Binder design against a Chamaesiphon acetyltransferase

The target was ribosomal-protein-alanine N-acetyltransferase from Chamaesiphon.

Target sequence: MGLDVTVNSISVEEIDSIVILDRLCFGGLWSIDSYRRELTNENSHFIGVSIDKTFAPDTAGIIGFGCFWAILDEAHITLLGIHPQYQRQGLGQLLLSALIDKARSIEMARATLEVRDSNHGAIQLYEKNGFQTVGRRKKYYQDTGEDGIIMWRGGLQDPNFRHIVV

Starting nanobody, numbered sequentially along the chain: DVQLVESGGGLVQPGGSLRLSCAASGFTFDIIVMGWFRQAPGKEREFIGAIYWDFGITWYAYSEKGRFTISRDNSKNTLYLQMNSLRPEDTAVYYCAAWVRRGREGGPARYWGQGTLVTVSS

All structures and binding effects were computed rather than measured, and may be mistaken.

1. The first mutant, G106R/P108E, altered CDR3, where G106 had grazed target W30, R37, E38 and W69, and P108 had rested on target W69 and I71. Predicted binding was far weaker than for the starting design. No reliable bound structure emerged. Charged side chains may have suited this largely hydrophobic surface poorly, though neither replacement could be blamed alone.

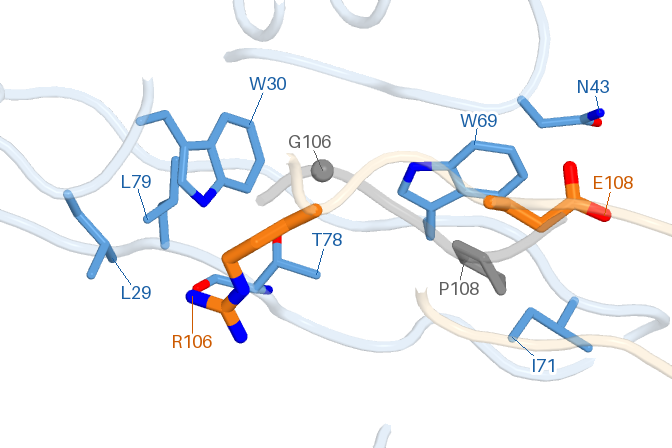
G106R/P108E laid onto the earlier pose near target W30, W69 and I71, with old side chains gray, new ones orange and target residues blue. These views use one predicted model apiece and draw its polar contacts as dashes; the text follows the consensus of the predictions, so the two can differ.

2. D54T replaced a CDR2 aspartate that formed a salt bridge with target R137. The mutant scored below the working design, still the starting sequence. Threonine only brushed R137, and a new hydrogen bond from the binder's R104 backbone to target W30 apparently did not repay the lost charge pair.

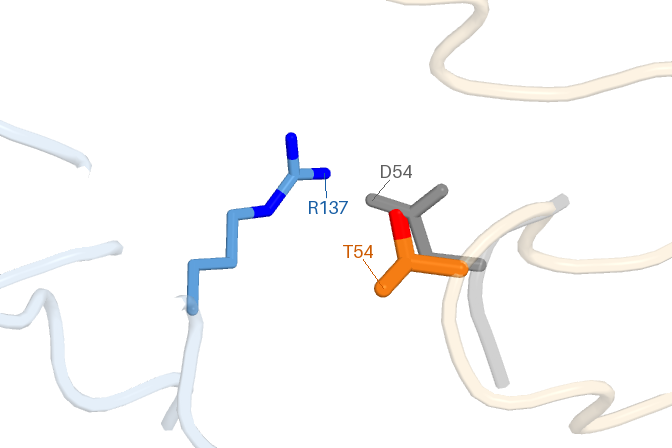
D54T beside target R137.

3. F55L/G107H changed two loops. In CDR2, F55 had touched target G135 and I150, while in CDR3 the G107 backbone had hydrogen-bonded to target E38. The pair underperformed in silico. Leucine met target V134 instead, and histidine kept the backbone bond while reaching target N43 and W69. Losing either the aromatic ring or glycine's flexibility could have outweighed these additions.

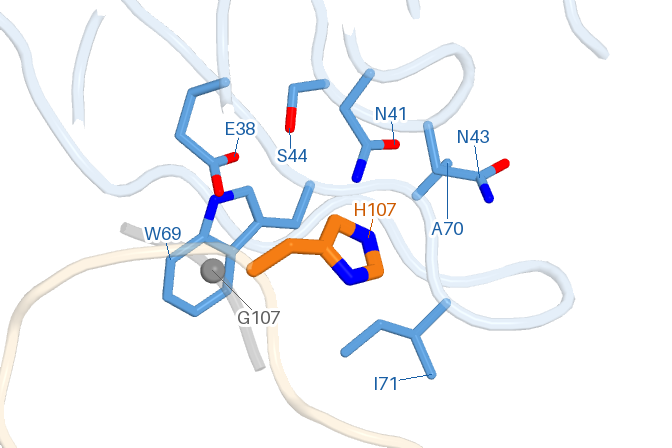
G107H with target E38, N43 and W69.

4. P108K put lysine in place of the CDR3 proline lying against target W69 and I71. This was a much poorer predicted binder, and its placement on the target was uncertain. A replacement at 108 alone was thus enough for a large loss, perhaps because a flexible, charged residue supplied neither proline's backbone restraint nor its compact nonpolar surface.

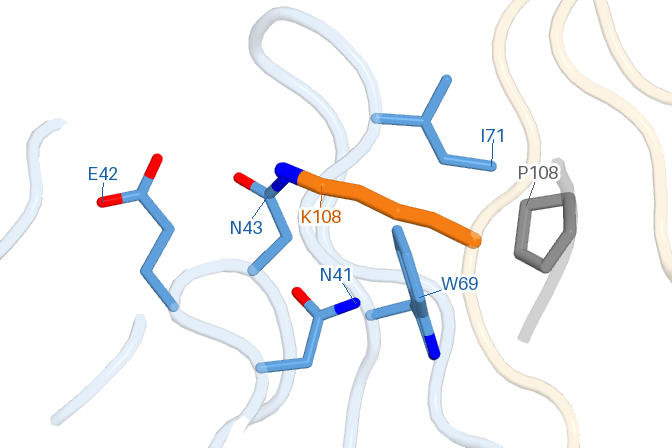
P108K laid onto the earlier pose, near target N43, W69 and I71.

5. R101N removed a CDR3 arginine that paired with target E114 and hydrogen-bonded to target Y140, while sitting near the like charge of target R137. Predicted binding was weaker. Without a dependable pose, the new contacts were unknown, but a short, neutral asparagine could not have preserved the salt bridge, a likely cost.

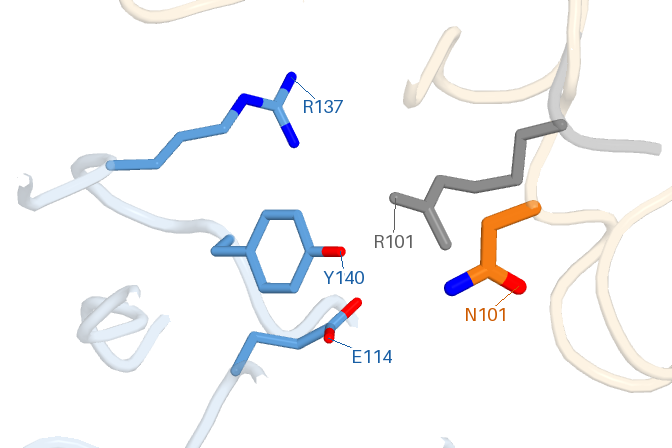
R101N with target E114, R137 and Y140.

6. P108A exchanged the proline on target W69 and I71 for a small nonpolar residue. The replacement was expected to hurt. Alanine retained only W69, which binder W99 now also touched, and binder E105 lost its bond to the target S31 backbone and its packing with target S34. These wider shifts suggested that proline helped hold CDR3 in shape.

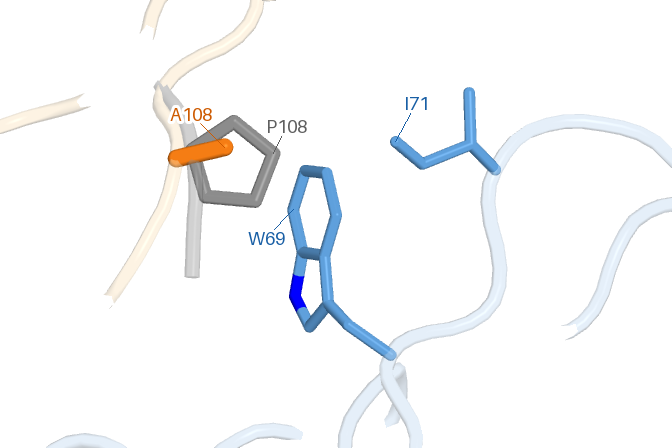
P108A next to target W69 and I71.

7. G106W introduced a large ring where the CDR3 glycine had lightly touched target W30, R37, E38 and W69. It scored below the working design. Tryptophan merely skimmed target S34, E38 and W69. Binder Y52 gained a hydrogen bond to target E114, but binder D30 lost its salt bridge and E105 its bond to the target S31 backbone. The bulk seemed to disturb the interface without finding a pocket.

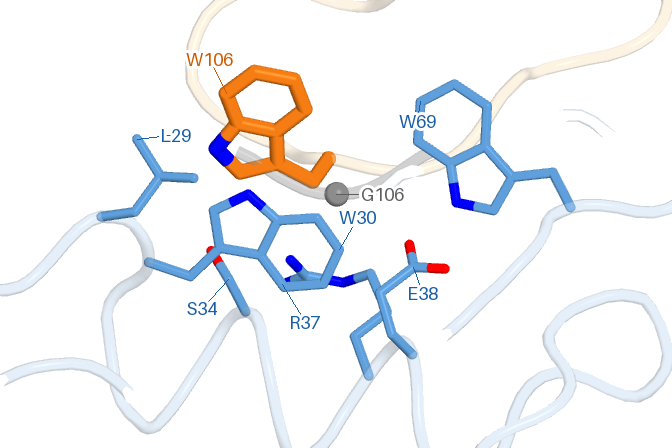
G106W among target W30, S34, R37, E38 and W69.

8. W99M replaced the CDR3 tryptophan covering target I71 and L72. The mutant underperformed badly in silico, and no convincing complex was obtained. Since methionine is also hydrophobic, the breadth and rigidity of the ring probably mattered.

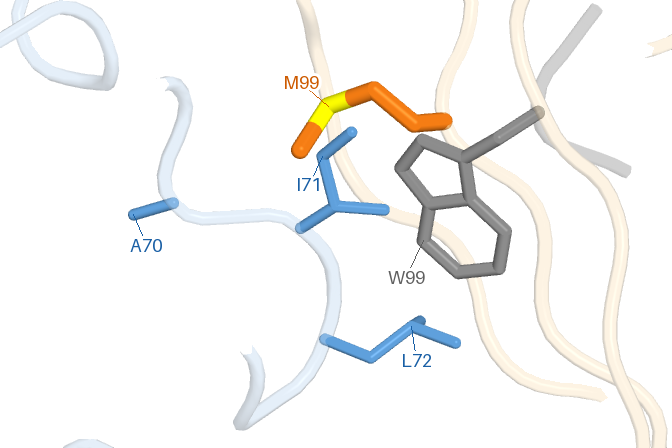
W99M beside target A70, I71 and L72.

9. D30Y/Y52Q changed a CDR1 aspartate that paired with target R137 and a CDR2 tyrosine that leaned on target I150. Predicted binding was stronger, and this became the working design. Y30 lay against target Y140, while Q52 made slight contact with target E74. Binder R101 reached target W69, and binder R101 and R102 no longer sat near like charges. Binder R104 gained a backbone bond to target W30, although it approached the positive target R116. Aromatic packing and redistributed charges may have helped, but neither replacement was tested alone.

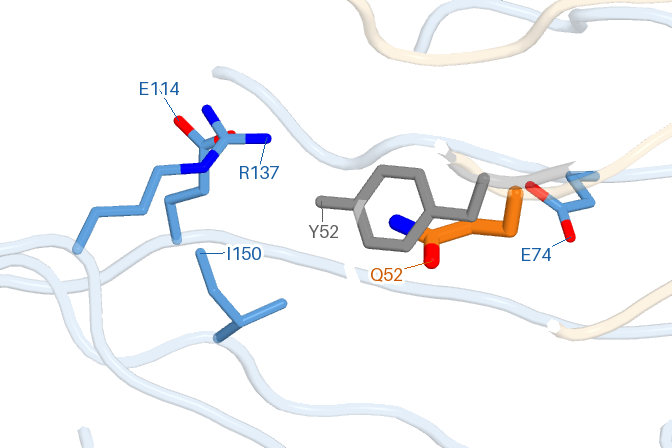
Y52Q with target E74, E114, R137 and I150.

10. G106N placed an amide at the CDR3 glycine, now in glancing contact with target W30, E38 and W69. It was a poorer predicted binder than the new working design. Asparagine hydrogen-bonded to target S34 and R37, while binder E105 traded its side-chain bond and packing at S34 for a backbone bond. As with tryptophan, a side chain here appeared to unsettle its neighbor.

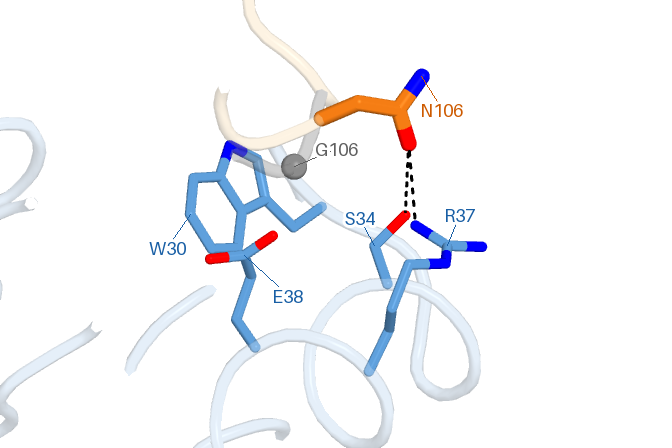
G106N near target W30, S34, R37 and E38.

11. E105D shortened the CDR3 glutamate that touched target W30 and S34 and hydrogen-bonded to target S31 and S34. Predicted binding was essentially unchanged, and the working design kept glutamate. Aspartate preserved the W30 contact and the bonds to S34 and the S31 backbone, which apparently sufficed.

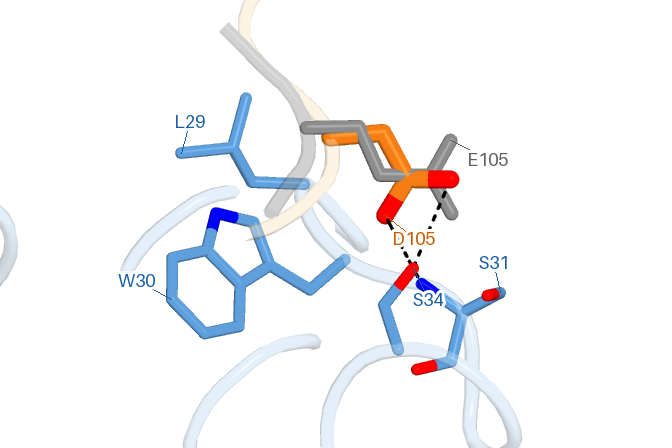
E105D alongside target W30, S31 and S34.

12. P108L offered a larger hydrophobic side chain where proline met target W69 and I71. The mutant underperformed in silico. Leucine touched both residues, yet binder R104 lost its contacts with target W30 and Y141, and binder R101 again neared target R137. Keeping the local packing seemed insufficient without proline's hold on the loop.

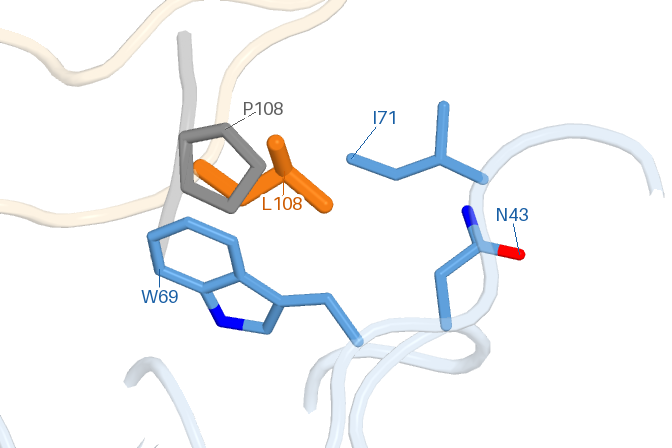
P108L with target N43, W69 and I71.

13. W59H/P108M replaced that same proline and a CDR2 tryptophan that spanned target L72, D73 and E74, hydrogen-bonding to D73. It scored far below the working design. Histidine kept the bond but not the packing, methionine touched only target W69, and binder R104 again let go of target W30 and Y141. Although binder Q52 reached target W152, lost packing in both loops probably dominated, in unknown shares.

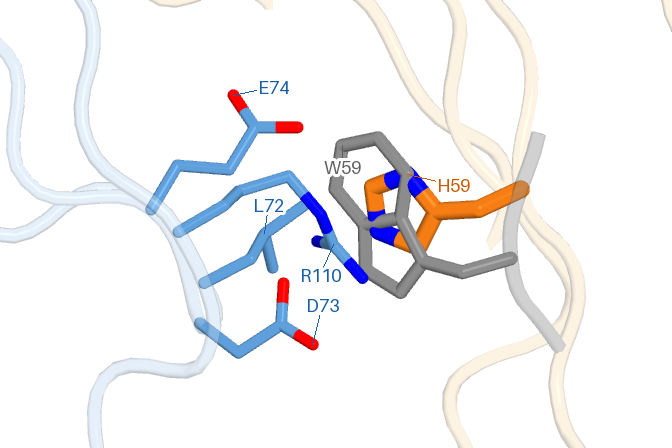
W59H beside target L72, D73, E74 and R110.

14. I32L changed the branching of a CDR1 side chain resting on target W69. It outperformed the working design in silico and was carried forward. Leucine met target I71, binder W99 took over a W69 contact from R101, and binder G107 lost its backbone bond to target E38. A better fit among hydrophobic side chains was a plausible reason.

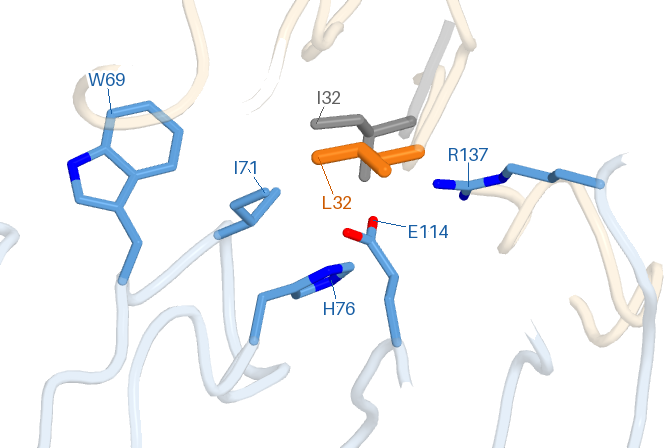
I32L near target W69, I71 and H76.

15. P108L was tried in the design carrying L32, where proline touched only target W69. Predicted binding was much weaker. Leucine reached target W69 and I71, binder L32 and R101 gained W69 contacts, and the binder's I31 backbone bonded to target R137. However, binder W99 left W69, and R104 lost target W30 and Y140. Again, a rearranged CDR3 seemed to cost more than added contacts returned.

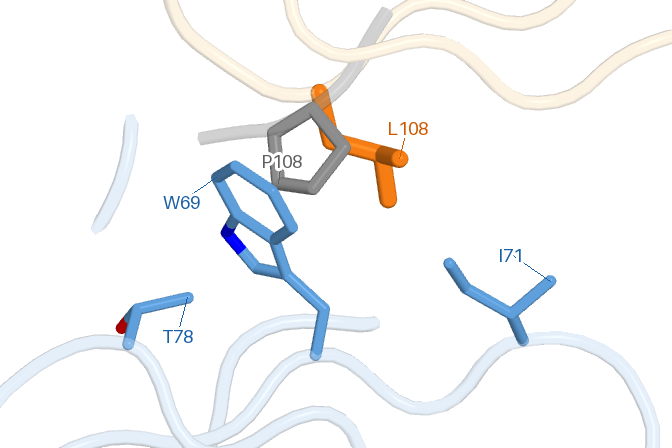
P108L with target W69, I71 and T78.

16. T58P replaced a CDR2 threonine that had no lasting contact with the target. The replacement was expected to help and joined the working design. Proline made no persistent contact either, and neighboring binder I57 lost its contact with target W152. The contacts did not explain the gain, though a stiffer CDR2 was one possibility.

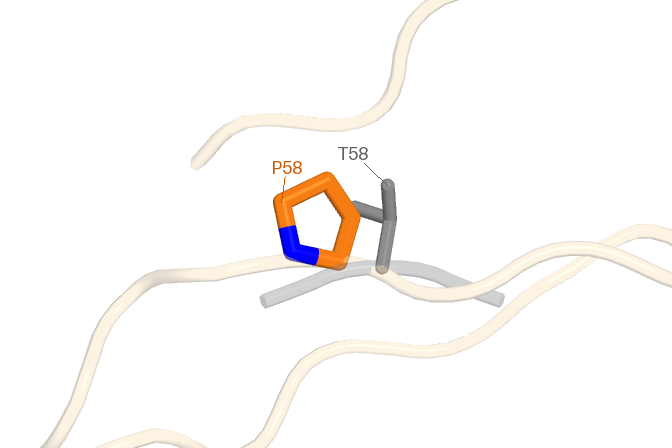
T58P, with no target residue close enough to be drawn.

17. R101Y put an aromatic ring in place of the CDR3 arginine that lay on target W69 and paired with target E114. The result was a far poorer predicted binder. Tyrosine hydrogen-bonded to target W30 and touched target Y140, but the salt bridge was gone, and binder R104 lost target L29 and W30. Together with R101N, this pointed to a need for a long, positive side chain.

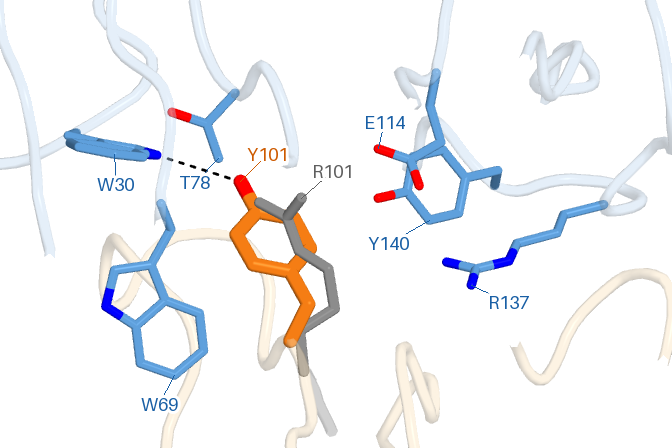
R101Y among target W30, W69, E114 and Y140.

The best design carried D30Y/I32L/Y52Q/T58P. Its predicted binding was far stronger than that of the start, with a confidently modelled interface.

Final sequence: DVQLVESGGGLVQPGGSLRLSCAASGFTFYILVMGWFRQAPGKEREFIGAIQWDFGIPWYAYSEKGRFTISRDNSKNTLYLQMNSLRPEDTAVYYCAAWVRRGREGGPARYWGQGTLVTVSS

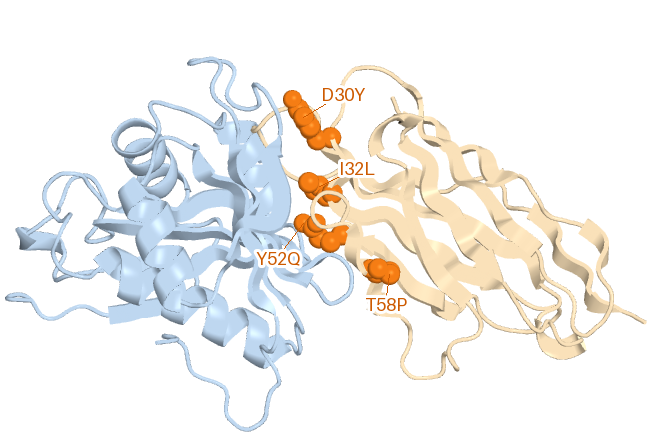
The final complex, with the target pale blue, the binder pale orange and side chains differing from the start as orange spheres.

The predictions favored a binder that covered target W69, I71 and L72 with nonpolar side chains, supplied by L32, V33, F47, W59, W99 and P108. Leucine was preferred to isoleucine at 32, tryptophan to methionine at 99, and proline to everything tried at 108. Around this patch, they favored an acid at binder position 54 for target R137, arginine at 101 for target E114, and either acid at 105 for target S31 and S34. Binder Y30 and Q52 were favored as a pair, ending with the tyrosine against target R137 and Y140 and the glutamine hydrogen-bonded to target T112. Proline was also preferred at 58, without steady target contact.

The changes to avoid, by these predictions, were removing the charges at binder positions 54 and 101, shrinking W99, adding a side chain at G106 and replacing P108. Extra contacts were no assurance of stronger predicted binding, particularly when they came with a disturbed CDR3.